# Designing a minibinder against a Tol-pal system-associated thioesterase

Target sequence: MLGRFDKSAEGTRHLFPLPVYWEDTDAGGIVYYANYLKFTERARTDMLRGLGINQQMMMEEEGANFVVRACEIEYLRPAKMEDELEIVTRVTDLRGASLRMAQNIYRGGDLLVETRVRVACLDAEGRPQRLSSAINDKFNAILGCSAVPNETVVGEE

Starting binder sequence: SYAGMKLRMEDLGEGAAVVVLEAVAERHVDEFESDARRFAKEMAGALPEEVTAERTERPDGVTIRAIAVRERN

A model of the two together, with the target as the first chain:
Amino acid sequence: MLGRFDKSAEGTRHLFPLPVYWEDTDAGGIVYYANYLKFTERARTDMLRGLGINQQMMMEEEGANFVVRACEIEYLRPAKMEDELEIVTRVTDLRGASLRMAQNIYRGGDLLVETRVRVACLDAEGRPQRLSSAINDKFNAILGCSAVPNETVVGEE
Amino acid sequence: SYAGMKLRMEDLGEGAAVVVLEAVAERHVDEFESDARRFAKEMAGALPEEVTAERTERPDGVTIRAIAVRERN
Repeated sequence: MLGRFDKSAEGTRHLFPLPVYWEDTDAGGIVYYANYLKFTERARTDMLRGLGINQQMMMEEEGANFVVRACEIEYLRPAKMEDELEIVTRVTDLRGASLRMAQNIYRGGDLLVETRVRVACLDAEGRPQRLSSAINDKFNAILGCSAVPNETVVGEE
Repeated sequence: SYAGMKLRMEDLGEGAAVVVLEAVAERHVDEFESDARRFAKEMAGALPEEVTAERTERPDGVTIRAIAVRERN
């Protein structure tokens, strides 16, 4: 995985590096607003890989997949061509069939974009499906700062 | 000039979605509203007629609130 986990005052977080390319920008060289959602999606995928969550196996064996049901974004400052971004993801709430994440985008320590997402686990018919205990345990381990001994560990423990 | 723009999106299920975009425009209010409408429409997957916008005068500019609602399955 490209990202890594570490601890903060707000709990365990996932850090994902993402350089901006021309394809991400509009004619003015500024990242088009919708592309920030692609960036946060890549970061979530990398975090799941780092947690050992295999989304293909979820679909094949449990008939389940993750879907973003709600998103809130605040655009504070634009990202532009040649910027090297860091997307910081935290799990902020965990329910039986859903979870919430905060995903913030930085450039050199400057906050550019704040996002919050609600992600649901759905079955093949689009109905809520409870997270398996294995997946629930993985998210629970990074929810809040309860895992003091689990410092910056990337996928290997 | 786009500082502080906020977007909220909610998938209502059955192919429906709501996108609300809110920002303060200091200049070029008409152009800014046009961009906000387009962005909300694209995020919602809505038709042009499913997008509305309103303006509110403020000391620091004009608040644009664009709302796109897709109601199709």

The target is the Tol-pal system-associated acyl-CoA thioesterase from Alphaproteobacteria. Its site combines a strand, running from Val68 to Tyr75, with a nearby patch formed by Tyr32, Tyr33, Ala34 and Leu37. Our 73-residue binder pairs its first strand with that target strand through backbone hydrogen bonds and lays its first helix against the patch.

Every structure and every effect on binding here is computed rather than measured. Mutations are always in the binder, and each round starts from the running best.

## Round 1

Q: Binder Leu7 packs against target Ile73 and pairs with its backbone, while binder Phe39 rests on target Tyr33. With Leu7 to Asn and Phe39 to Ile, is the binder predicted to hold on as well as before?

A: No, far less well, and we keep the starting design. The variant cannot be placed reliably. Polar Asn may suit a hydrophobic contact poorly, but either mutation could be responsible.

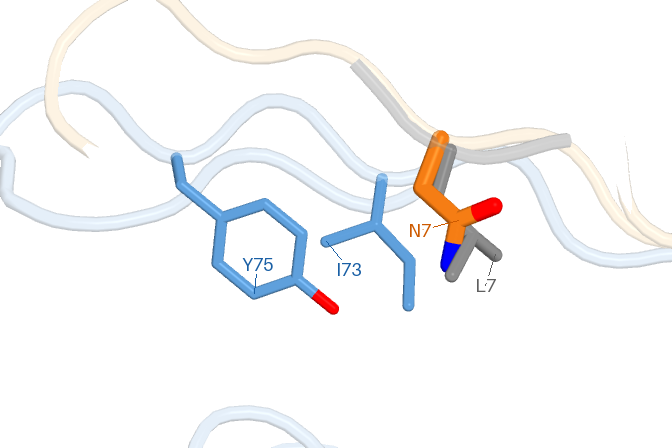
Leu7 to Asn near target Ile73 and Tyr75, with the old side chain gray, the new one orange and target residues blue. These views use one predicted model apiece and draw its polar contacts as dashes; the text follows the consensus of the predictions, so the two can differ.

## Round 2

Q: Binder Gly4 and Met5 both hydrogen-bond to the backbone of target Tyr75, and Met5 lies against target Tyr33 and Tyr75. How does predicted affinity change with Gly4 to Leu and Met5 to Phe?

A: It falls sharply, and no dependable arrangement emerges. Both mutations add bulk, which might crowd this end of the paired strands.

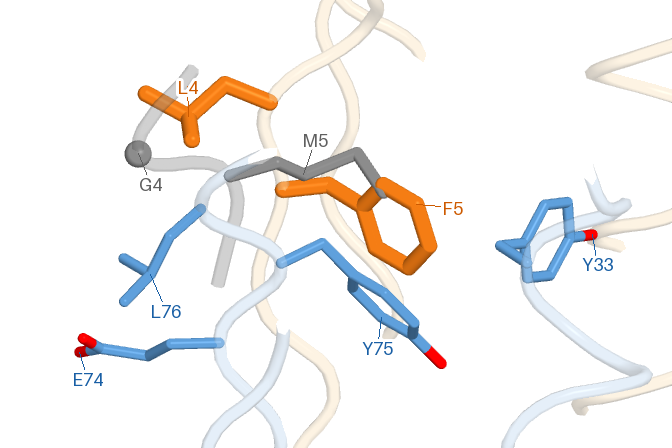
Met5 to Phe and Gly4 to Leu, with target Tyr33, Glu74, Tyr75 and Leu76.

## Round 3

Q: In the binder's first strand, Lys6 leans on target Glu74 and Gly13 grazes target Arg69. Do Lys6 to Asn and Gly13 to Glu help predicted binding, hurt it or leave it alone?

A: Together they hurt. The binder's placement is uncertain, but removing a positive charge beside the target's glutamate is one plausible cost.

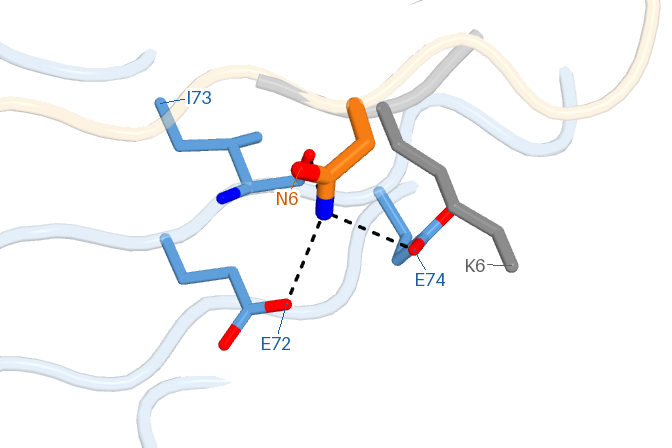
Lys6 to Asn, with target Glu72, Ile73 and Glu74.

## Round 4

Q: Neither Ala16, in the binder's second strand, nor Ala36, in its first helix, touches the target consistently. With Ala16 to Val and Ala36 to Leu, does the variant retain less predicted affinity than the running best?

A: No, it holds more, and both mutations carry forward. Neither new side chain makes steady target contact, and binder Met43 loses its contact with target Ala34, so the interface does not explain the gain. Better packing within the binder is a possibility.

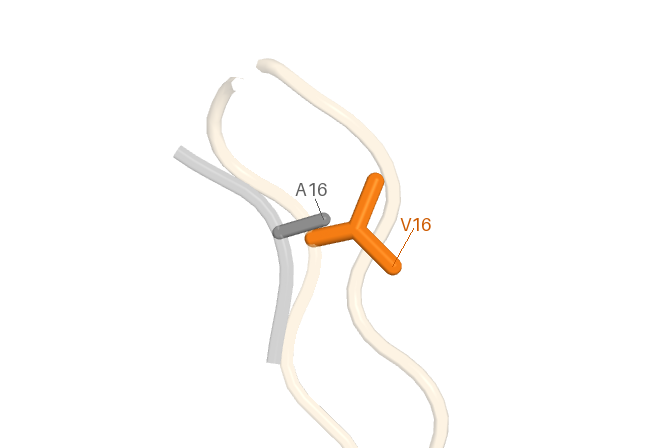
Ala16 to Val, with no target residue close enough to draw.

## Round 5

Q: Binder Phe39 sits against target Tyr33, while Arg65, in the binder's fourth strand, has no steady target partner. True or false: Phe39 to Met with Arg65 to Val strengthens predicted binding?

A: True, and this becomes the running best. Met39 reaches both Tyr33 and Ala34 of the target, while Val65 stays off the interface. Binder Tyr2 gains a hydrogen bond to target Asp26 and contact with target Tyr32, and binder Met9 now meets target Leu37. Flexible methionine may let the helix settle more snugly, though we cannot separate the two mutations.

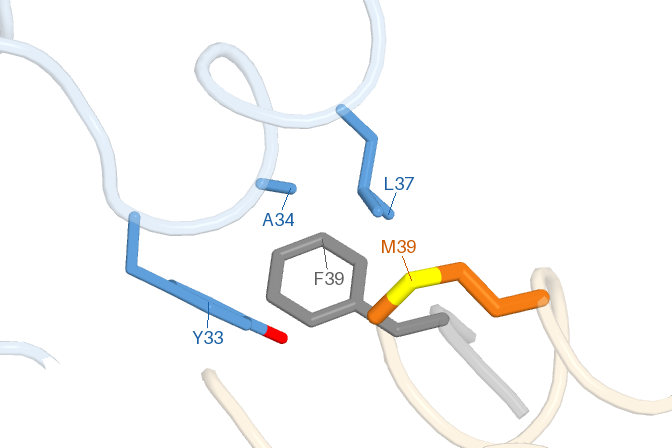
Phe39 to Met, with target Tyr33, Ala34 and Leu37 and the old binder laid onto the new pose.

## Round 6

Q: Binder Met5 nestles against target Tyr33 and Tyr75. After Met5 to Leu, is the binder expected to hold on as well as before?

A: No, much less well. Leu5 keeps both partners and the backbone bond, although binder Phe32 loses touch with target Tyr32. Perhaps the slender, unbranched methionine fits against these rings in a way that branched leucine cannot.

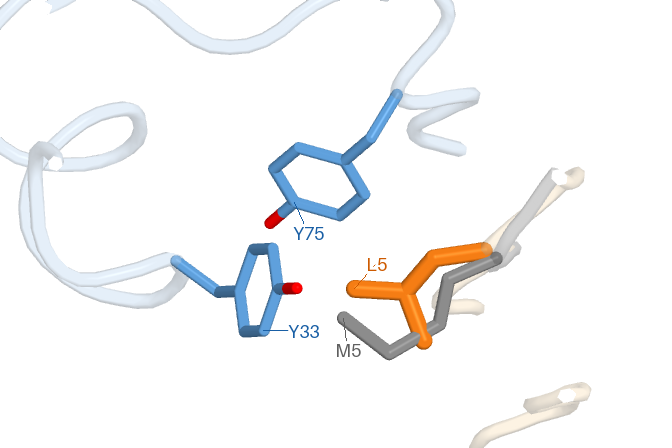
Met5 to Leu, with target Tyr33 and Tyr75.

## Round 7

Q: Asp35, on the binder's first helix, touches target Tyr32 and hydrogen-bonds to it. What does Asp35 to Leu do to predicted affinity?

A: It drops steeply. Leu35 meets target Ala34 instead. Binder Tyr2 lets go of target Asp26 and Tyr32, and binder Gly4 loses its backbone bond to target Tyr75. A leucine side chain cannot hydrogen-bond, so the mutation probably removes a polar anchor that helps position the binder.

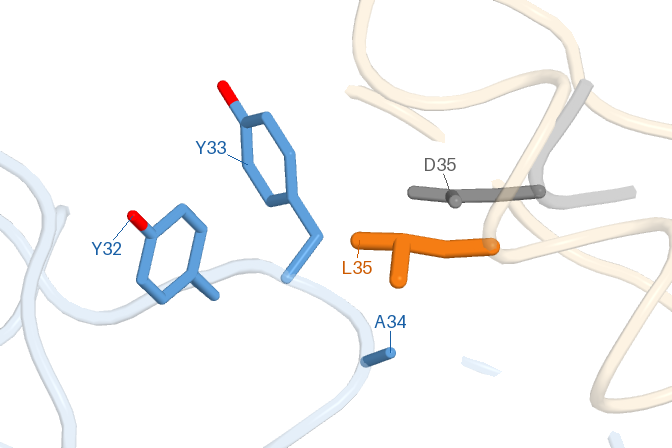
Asp35 to Leu, with target Tyr32, Tyr33 and Ala34.

## Round 8

Q: Binder Asp11 holds target Arg69 through a backbone bond, packing and a salt bridge, while binder Leu36 only brushes target Tyr33. Is Asp11 to Gln with Leu36 to Met helpful, harmful or neutral for predicted binding?

A: Harmful. Gln11 keeps the backbone bond and packing but loses the salt bridge, and Met36 still only skims the target. Binder Asp35 gains a hydrogen bond to target Tyr33, while binder Tyr2, Phe32 and Met39 all give up contacts. The lost charge pairing is a likely contributor, though it is not tested alone.

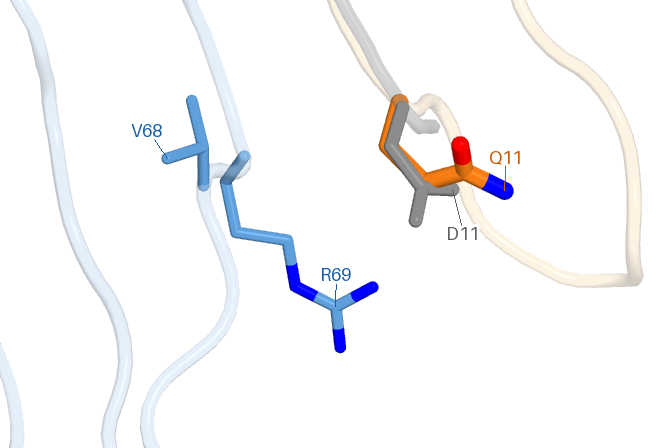
Asp11 to Gln, with target Val68 and Arg69.

## Round 9

Q: Tyr2, in a binder loop, hydrogen-bonds to target Asp26 and touches target Ile30, Tyr32, Tyr33 and Tyr75. Does Tyr2 to Leu leave less predicted affinity than the running best has?

A: No, about the same, and the running best keeps Tyr2. Leu2 touches only target Tyr33, which also gains a hydrogen bond from the backbone of binder Phe32. The binder tyrosine's contacts apparently add little, or are readily compensated.

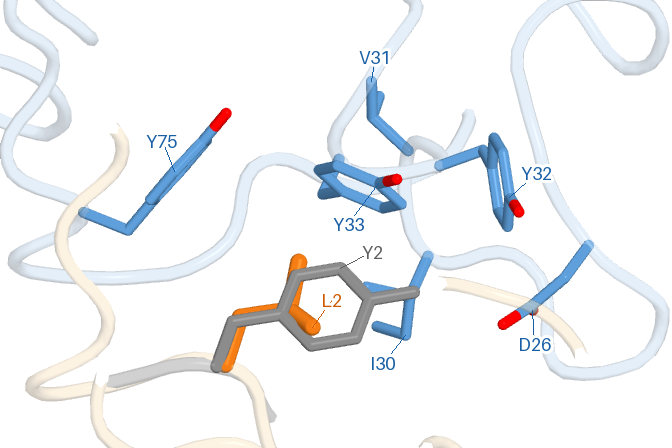
Tyr2 to Leu, with target Asp26, Ile30, Val31, Tyr32, Tyr33 and Tyr75.

## Round 10

Q: Binder Leu7 lies against target Ile73, midway along the paired strands. True or false: Leu7 to Ala strengthens predicted binding?

A: False; it becomes far weaker. Ala7 keeps the backbone bond but no longer packs against Ile73, suggesting that the larger side chain matters. Elsewhere, binder Tyr2 and Phe32 slip off target Tyr32, and binder Glu31 comes near target Asp26, bringing two negative charges together.

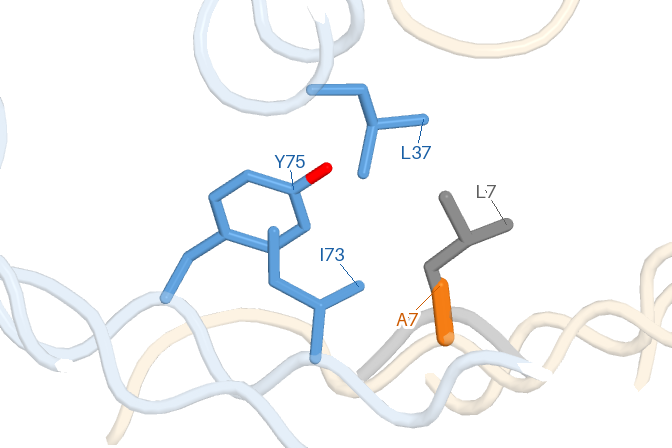
Leu7 to Ala, with target Leu37, Ile73 and Tyr75.

## Round 11

Q: Binder Met5 contacts target Tyr33 and Tyr75, and Phe32 on the binder's helix contacts target Tyr32 and Tyr33. With Met5 to Val and Phe32 to Ile, is the modelled hold as good as before?

A: No, it is far poorer. Val5 retains only target Tyr75, Ile32 retains only target Tyr33, and binder Tyr2 loses its bond to target Asp26. These smaller, branched side chains probably cannot span the target's tyrosines, though their separate costs are unknown.

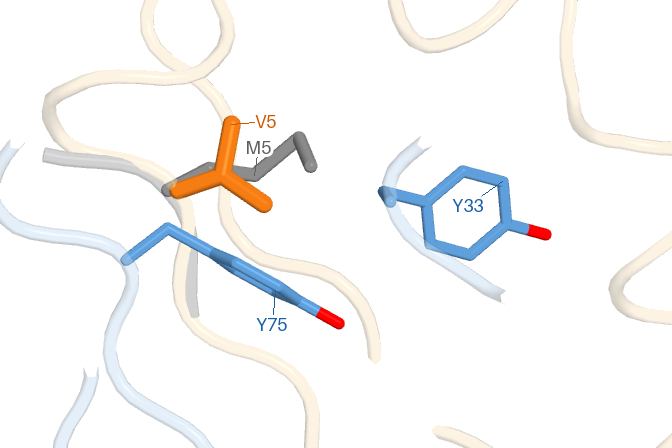
Met5 to Val, with target Tyr33 and Tyr75.

## Round 12

Q: Binder Met9 packs against target Leu37 and Cys71 and pairs with the latter's backbone. How does predicted affinity respond to Met9 to Tyr?

A: It falls a long way. Tyr9 keeps the backbone bond but lies along target Arg69, Ala70 and Cys71, leaving Leu37, and binder Phe32 loses target Tyr32. The rigid ring seems unable to fit where methionine reaches.

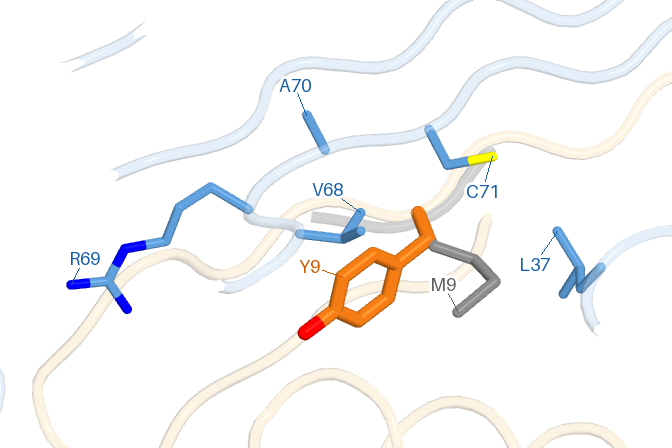
Met9 to Tyr, with target Leu37, Val68, Arg69, Ala70 and Cys71.

## Round 13

Q: Binder Met39 rests on target Tyr33 and Ala34. Does Met39 to Gly help predicted binding, hurt it or make no difference?

A: It hurts badly. Gly39 has no lasting target contact, and binder Tyr2 and Phe32 come away from target Tyr32. New hydrogen bonds from binder Tyr2 and Asp35 do not make up the loss. Glycine likely leaves a gap and may also loosen the helix.

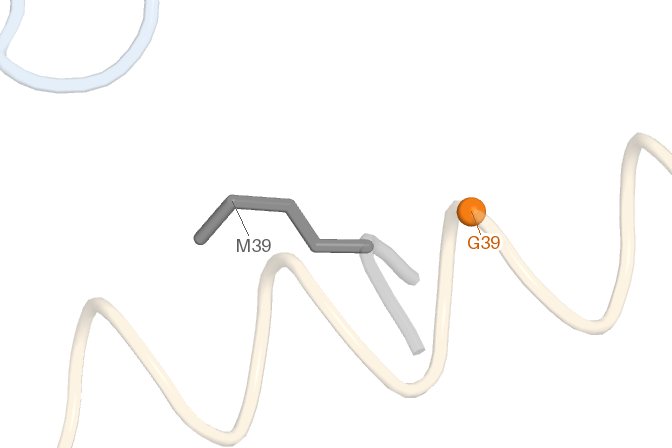
Met39 to Gly, with the old binder laid onto the new pose and no target residue close enough to draw.

## Round 14

Q: Binder Leu7 meets target Ile73, and binder Met9 meets target Leu37 and Cys71. With Leu7 to Tyr and Met9 to Trp, does the variant retain less predicted affinity than the running best?

A: Yes, far less. There is no trustworthy complex to inspect, but two large rings may be more than the space beside the paired strands can take.

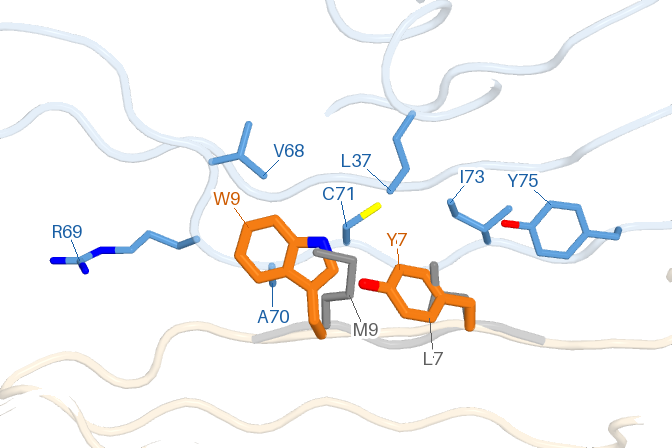
Leu7 to Tyr and Met9 to Trp, with target residues including Leu37, Cys71, Ile73 and Tyr75.

## Round 15

Q: Binder Gly4 bonds to the backbone of target Tyr75, and binder Glu10 forms a salt bridge with target Arg118. True or false: Gly4 to Lys with Glu10 to Asp strengthens predicted binding?

A: False; it weakens greatly, and the binder's position becomes uncertain. Position 4 may need glycine's small size or backbone freedom, which would also fit round 2, or the shorter Asp may fall short of the target's arginine.

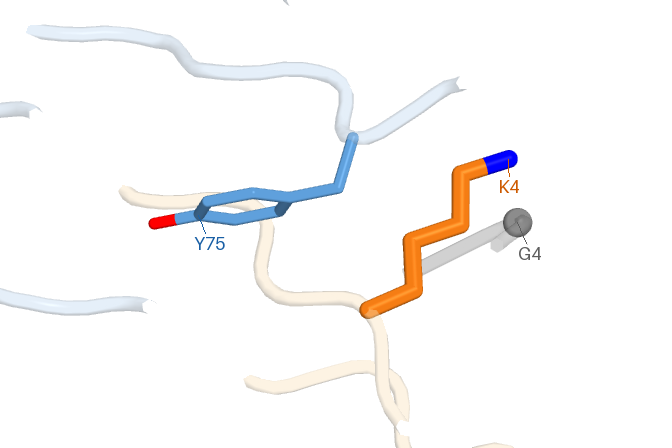
Gly4 to Lys beside target Tyr75, with the variant laid onto the earlier design's pose.

## Round 16

Q: Binder Leu7 presses on target Ile73, and binder Asp35 hydrogen-bonds to target Tyr32. After Leu7 to Ile and Asp35 to Val, is the binder predicted to hold on as well as before?

A: No, much less well. Ile7 keeps its backbone bond but shifts its packing to target Tyr75, and Val35 meets target Ala34 instead of Tyr32. Binder Gly4 loses its backbone bond, and binder Tyr2 moves to target Leu76, Arg77 and Pro78. The resemblance to round 7 points toward the loss of Asp35, though Ile7 may contribute.

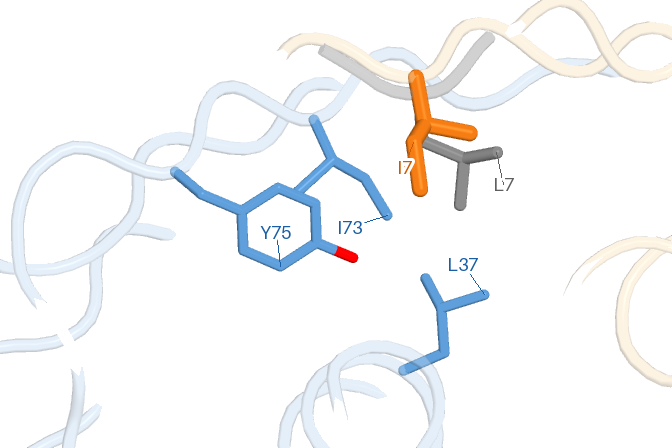
Leu7 to Ile, with target Leu37, Ile73 and Tyr75.

## Round 17

Q: Lys41, on the binder's first helix, has no steady contact with the target. What happens to predicted affinity with Lys41 to Gln?

A: It rises sharply, and the mutation is kept. Gln41 also stays off the interface, but binder Asp35 gains a hydrogen bond to target Tyr33. That bond also appears in rounds 8 and 13, where predicted binding weakens, so it is at most a partial explanation. Removing the charge may act indirectly on how the helix sits.

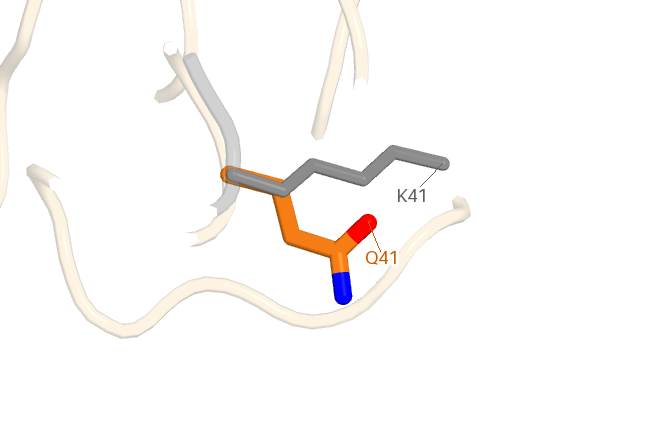
Lys41 to Gln, with no target residue close enough to draw.

## What this target wants

The best design overall comes from round 17. It carries Ala16 to Val, Ala36 to Leu, Phe39 to Met, Lys41 to Gln and Arg65 to Val. Its interface is modelled with confidence, and it is predicted to bind far better than the starting design.

Final sequence: SYAGMKLRMEDLGEGVAVVVLEAVAERHVDEFESDLRRMAQEMAGALPEEVTAERTERPDGVTIVAIAVRERN

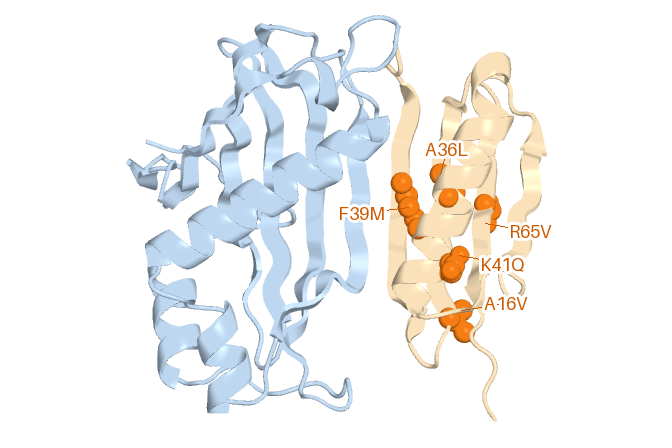
The whole final complex, with the target pale blue, the binder pale orange and side chains that differ from the start as orange spheres.

The predictions favor a binder strand whose positions 4, 5, 7, 9 and 11 pair with the backbone of target Tyr75, Ile73, Cys71 and Arg69. Backbone pairing alone appears insufficient: the preferred side chains are flexible Met at 5 and 9 and hydrophobic Leu at 7. Binder Lys6, Glu10 and Asp11 complement target Glu74, Arg118 and Arg69, respectively. Those charges and binder Gly4 look worth keeping, although each is tested only alongside another mutation.

On the binder's helix, the predictions favor a hydrogen-bonding Asp at 35 and hydrophobic packing from Met39, and probably Phe32, against the target's Tyr32 and Tyr33 patch. Binder position 2 tolerates leucine. Positions outside the interface also deserve attention, since every predicted gain includes a mutation at one.

The predictions argue against branched side chains at binder position 5, shrinking position 7, aromatic rings at 9, hydrophobic replacements at 35 and glycine at 39.